Designing a minibinder against the copper chaperone CopZ

The target was the copper chaperone CopZ from the Terrabacteria group: MAISEEKINVEGMSCGHCTAAVEKALAALAGVEKAVANLGEKNVTVTYDPGKTTKDDLVNAIEEEGYEVK

The starting minibinder was: SSRAEEFVRAFSREFGMDIEEVRRIAEETSSDDSYAPDLIAVMPAAKEIADSLPREEAMAAMHRLLESKGVSDDAFRLMHRLFSKMLKKRAQ

Structures and outcomes alike came from computation, with no laboratory assay behind them.

The first mutant combined E27→R and S84→A. The binder's E27, on helix 2, had no lasting target contact, while S84, on helix 5, rested against target G66 and hydrogen-bonded to its backbone. When binding was assessed, the mutant was predicted to bind more strongly than the starting design, and it became the running best. A84 still lay against G66, suggesting that a small side chain sufficed without the hydrogen bond, although neither substitution was tested alone.

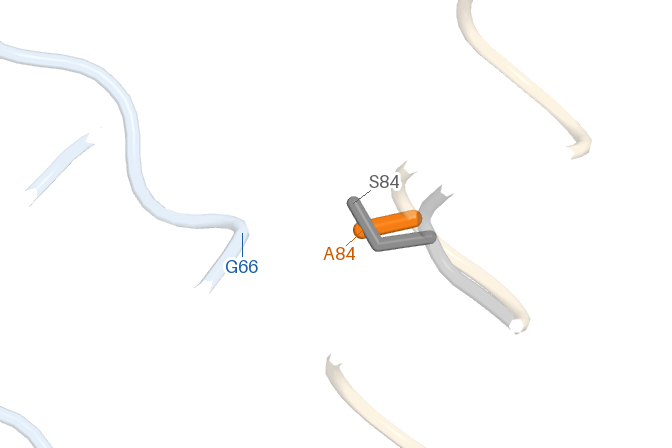
S84→A beside target G66, with the old side chain gray, the new one orange and the target blue. Dashes in these pictures mark polar contacts in a single prediction; the text goes by what most predictions agree on, which may be fewer bonds.

E67→L, R77→K and A84→S came next. Binder E67 touched target C15, and A84 touched target G66; R77 formed a salt bridge with target E65, lying against the target's A21 and near its like-charged K24. These substitutions were predicted to render the binder far less potent than the running best and were discarded. No reliable bound arrangement emerged. Since serine had been tolerated at 84, the other two changes were likelier causes.

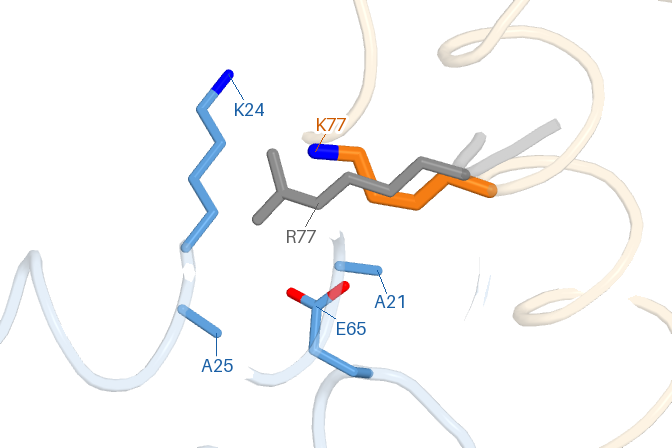
R77→K with target A21, K24, A25 and E65.

H63→L and F76→E replaced a histidine hydrogen-bonded to target S14 and a phenylalanine nestled against target C15, H17 and C18. As for this pair, the binder ended up with far worse predicted binding, and neither was kept. Its placement on CopZ became uncertain. Burying a carboxylate in place of an aromatic ring was probably costly, and leucine could not supply the hydrogen bond.

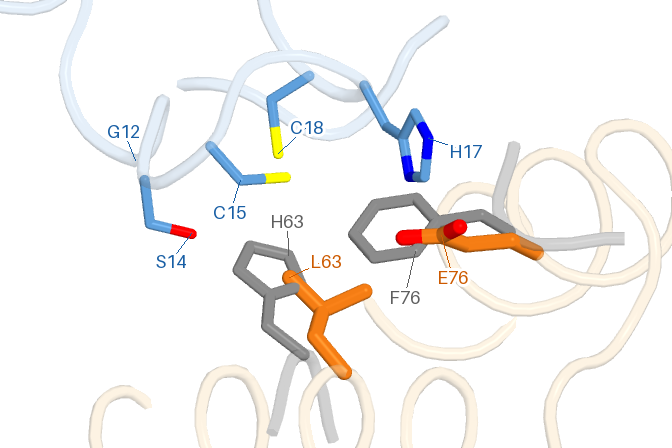
F76→E and H63→L with target G12, S14, C15, H17 and C18.

Another mutant paired E56→K with H80→T. Binder E56, on helix 4, had no steady partner, whereas H80 hydrogen-bonded to the backbone of target E65 and G66 and leaned on target G66 and Y67. Assessed against CopZ, this mutant was predicted to bind more strongly than the running best and replaced it. K56 formed a salt bridge with target E11, T80 still touched Y67, and binder H63 exchanged its bond to target S14 for contact with Y67. The new charge pair may have outweighed the lost hydrogen bonds.

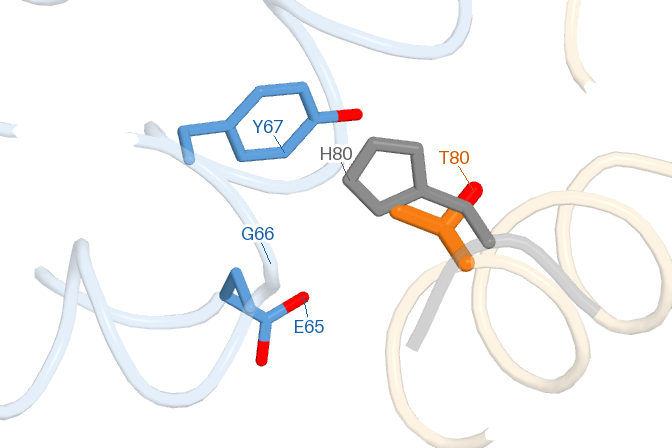
H80→T with target E65, G66 and Y67.

E21→R and T29→I altered helix 2 residues that had no sustained contact with CopZ. They were predicted to make the binder less potent than the running best and were dropped. Neither new residue engaged the target, although binder R77 now touched target K24 and binder R81 paired with target E64. These contacts did not explain the decline.

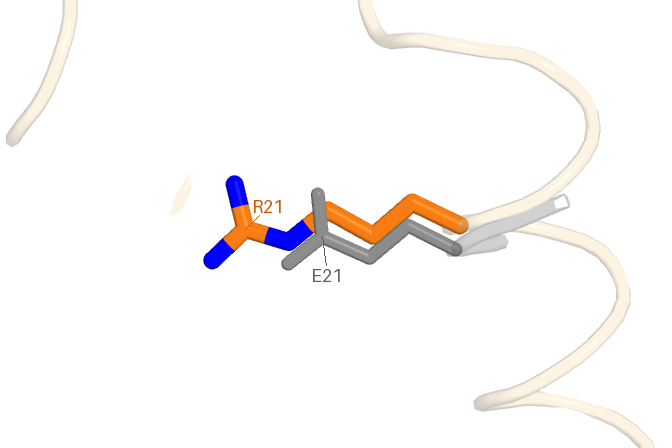
E21→R, with no target residue near enough to draw.

E67→D shortened the side chain lying against target C15, and K85→L replaced a lysine salt-bridged to target E64. In the prediction, the binder ended up binding about as well as before, so the running best stood. D67 only grazed target C15 and H17, and L85 had no stable partner, suggesting that neither original interaction was essential.

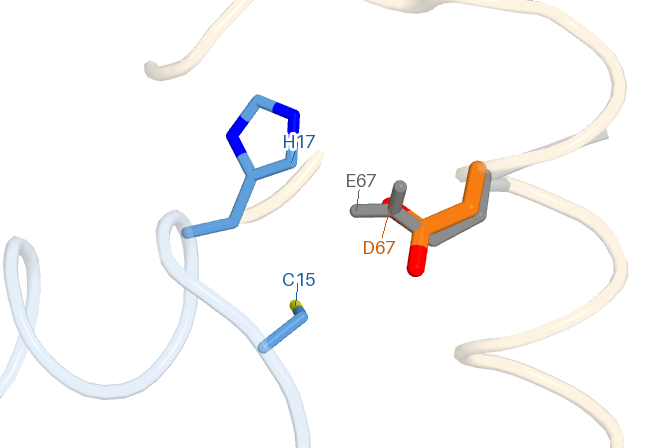
E67→D with target C15 and H17.

D73→R and A84→T changed an aspartate hydrogen-bonded to target H17 and the alanine against target G66. On assessment, the mutant was expected to bind far less strongly than the running best and was set aside. The binder shifted: R73 merely brushed target S14, R77 left target A21 and K24, and T84 hydrogen-bonded to the target's N60 while touching its E63 and E64. Either the long, positive arginine or the branched threonine may have fitted the earlier arrangement poorly.

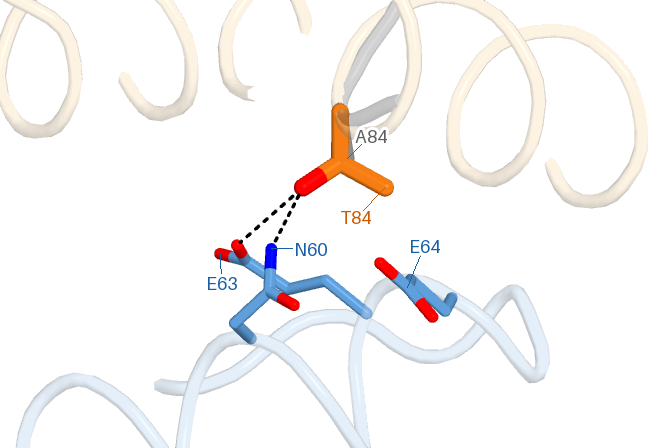
A84→T with target N60, E63 and E64, the old binder overlaid on the new pose.

A10→Q and E14→M lay on helix 1, where neither original residue consistently met the target. They were predicted to leave the binder about as potent as the running best and were not retained. The new side chains also found no regular partner, which fitted the neutral result.

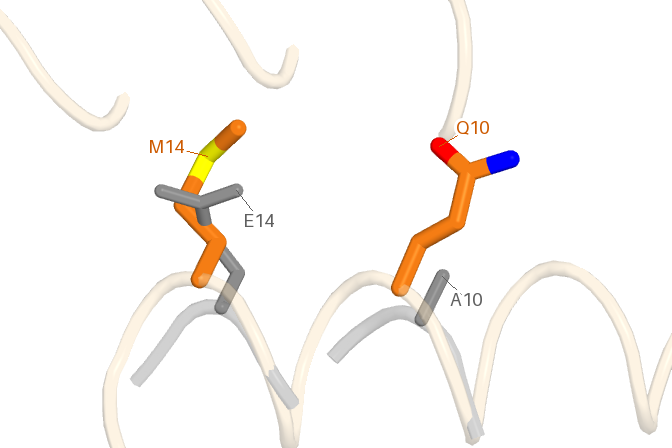
A10→Q and E14→M, with no target residue near enough to draw.

I19→V, on helix 2, and A60→F, on helix 4, also replaced residues without lasting target contacts. With these, the binder ended up binding better in the prediction, and both were carried forward. F60 lay against target S14, while V19 remained unengaged. The larger ring plausibly reached surface that alanine could not, though a contribution from V19 could not be excluded.

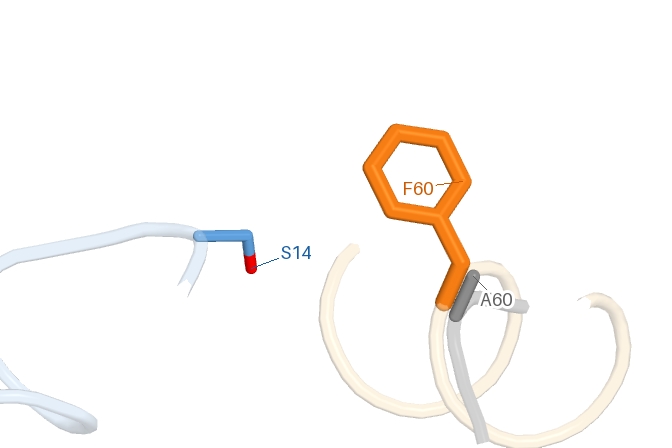
A60→F with target S14.

R55→L and R77→A removed arginines that formed salt bridges with target E68 and E65, respectively; R77 also touched target A21. The mutant was computed to bind far less strongly than the running best and was rejected. Neither replacement held a target contact. Positive charge facing these glutamates therefore seemed valuable, although each arginine's share was unresolved.

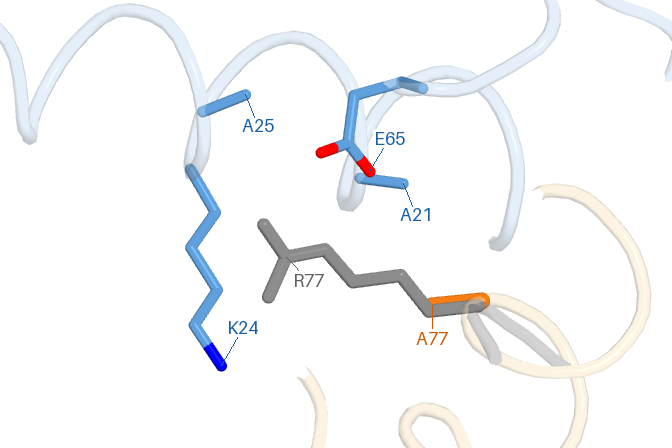
R77→A with target A21, K24, A25 and E65.

R55→N, F76→T and R81→N changed the arginine paired with target E68, the ring against target C15, H17 and C18, and an arginine paired with target E65. Together they were predicted to render the binder far less potent, leaving the running best in place. No dependable complex was obtained. The shorter, neutral side chains probably could replace neither the salt bridges nor the aromatic packing.

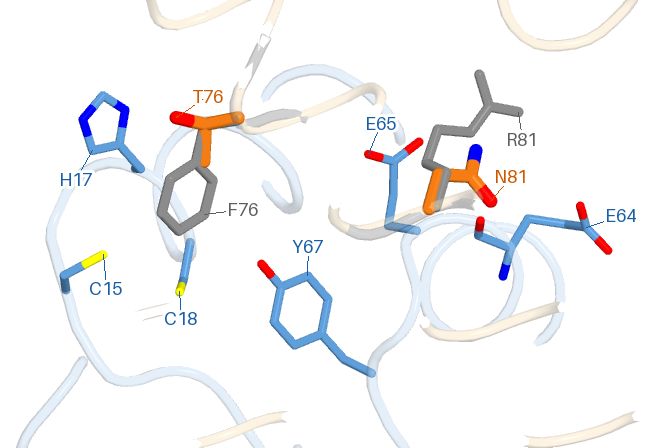
F76→T and R81→N overlaid on the earlier pose, with target C15, H17, C18, E64, E65 and Y67.

R55→E and F76→M again changed the partner of target E68 and the ring against target C15, H17 and C18. Here the binder ended up with far worse modelled binding, and both were discarded. E55 had no steady contact, and M76 kept only H17. Glutamate may have been repelled by E68, while flexible methionine apparently covered the cysteines less well than a flat ring.

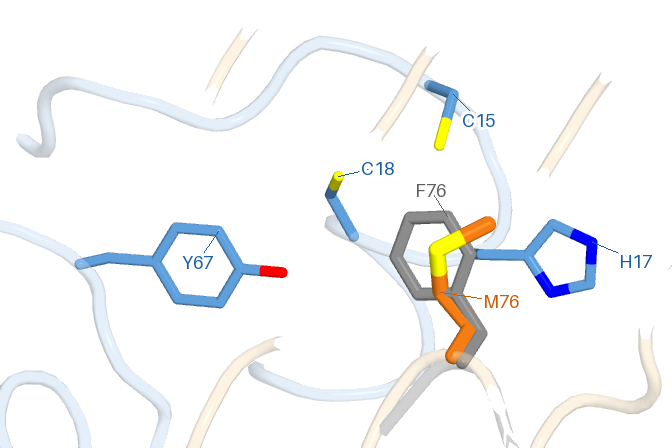
F76→M with target C15, H17, C18 and Y67.

M43→L, D73→Y and T80→H were introduced together. Binder M43, on helix 3, had no regular partner, D73 hydrogen-bonded to target H17, and T80 touched target Y67. When assessed, the mutant was predicted to bind more strongly than the running best and took its place. Y73 spread across target H17, A20, A21 and K24, while binder R77 withdrew from the latter two. H80 regained its backbone bonds to target E65 and G66, binder F60 also reached target G12, and binder H63 left Y67; L43 stayed unengaged. Broader packing and restored hydrogen bonds may both have helped.

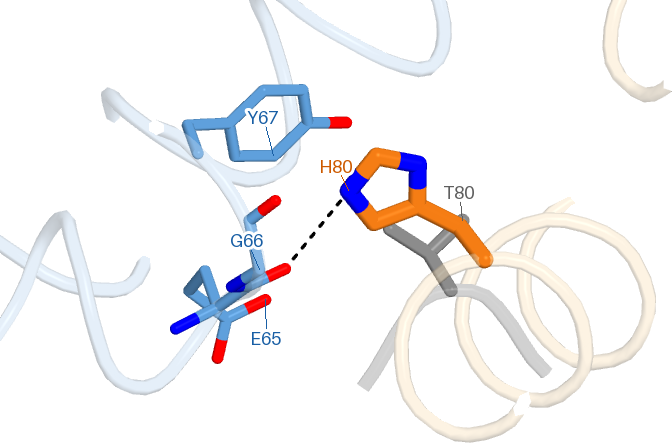
T80→H with target E65, G66 and Y67.

F60→Q, H63→S and R64→L changed a helix 4 cluster in which F60 covered target G12 and S14, and H63 and R64 by then both hydrogen-bonded to that serine. The substitutions were predicted to make the binder far less potent than the running best and were dropped. Q60 and L64 lost steady contact, and S63 scarcely reached S14. Binder R55 also lost target E68, while binder R81 and K85 gained salt bridges to target E65 and E64. Those gains apparently could not compensate for releasing the S14 loop.

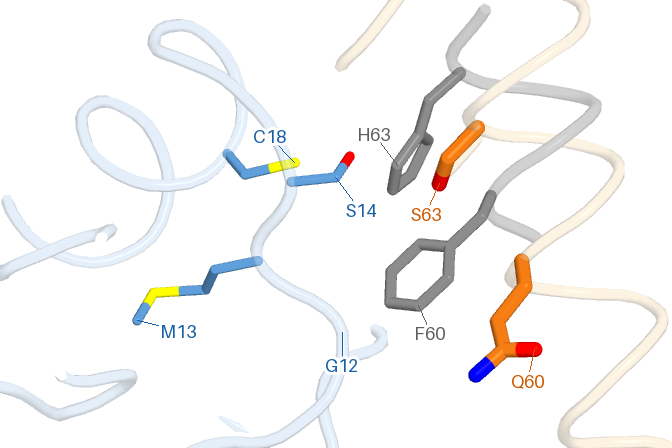
H63→S and F60→Q with target G12, M13, S14 and C18.

Y73→I and F76→Q replaced the ring spanning target H17, A20, A21 and K24 and the ring against target C15, H17 and C18. The binder ended up binding far worse in the prediction, and neither was kept. I73 touched only H17, Q76 hydrogen-bonded to that same histidine, and binder H63 and R64 lost their bonds to target S14. Losing aromatic surface on helix 5 seemingly loosened helix 4 as well.

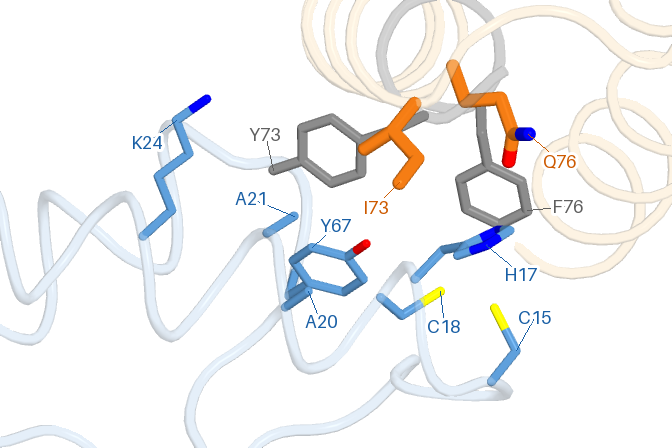
Y73→I and F76→Q with target C15, H17, C18, A20, A21, K24 and Y67.

H63→R and R77→K exchanged the histidine bonded to target S14 and the arginine paired with target E65. This mutant was computed to bind far less strongly than the running best and was not adopted. It could not be placed reliably on CopZ. Arginine may have crowded the S14 loop, or lysine may have lacked the reach and hydrogen-bonding geometry of R77.

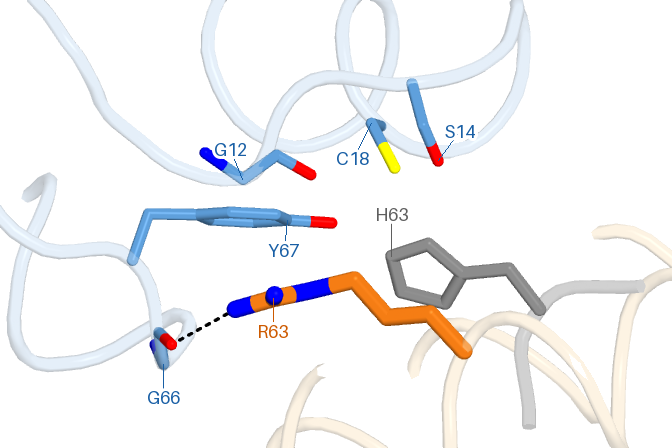
H63→R with target G12, S14, C18, G66 and Y67.

The best design overall carried E27→R, S84→A, E56→K, I19→V, A60→F, M43→L and D73→Y, with histidine restored at 80. Its interface was modelled with confidence, and it was predicted to bind far better than the starting design.

Its sequence was: SSRAEEFVRAFSREFGMDVEEVRRIARETSSDDSYAPDLIAVLPAAKEIADSLPRKEAMFAMHRLLESKGVSYDAFRLMHRLFAKMLKKRAQ

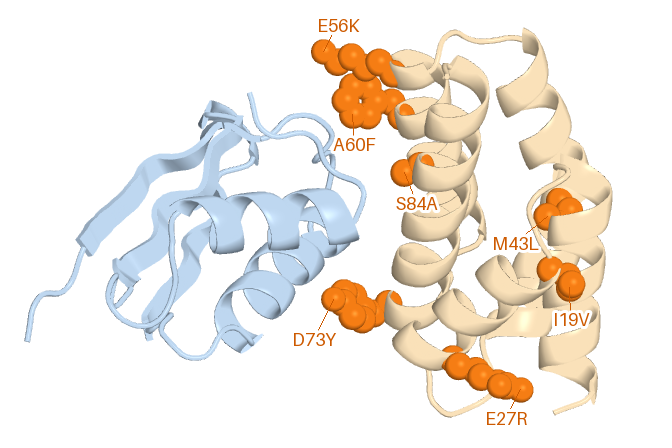
The final complex, with the target pale blue, the binder pale orange and side chains differing from the start as orange spheres.

The predictions favored a binder that met CopZ through helices 4 and 5, with three aromatic side chains: F60 over target G12 and S14, Y73 along the target helix from H17 to K24, and F76 against target C15, H17 and C18. Hydrogen bonds ran from binder H63 and R64 to target S14, and from binder H80 to the backbone of target E65 and G66, although threonine was tolerated at 80. Positive side chains suited the target's glutamates, with binder R55, K56 and R77 facing target E68, E11 and E65, respectively. A small residue at binder position 84 fitted against target G66.

The predictions disfavored mutants that replaced the binder's F76 with a nonaromatic residue, exchanged its H63, removed its R55 or R77 (even for lysine at 77), or combined arginine at 73 with threonine at 84. Because every mutant carried several substitutions, these preferences were firmer for the combinations than for any single residue.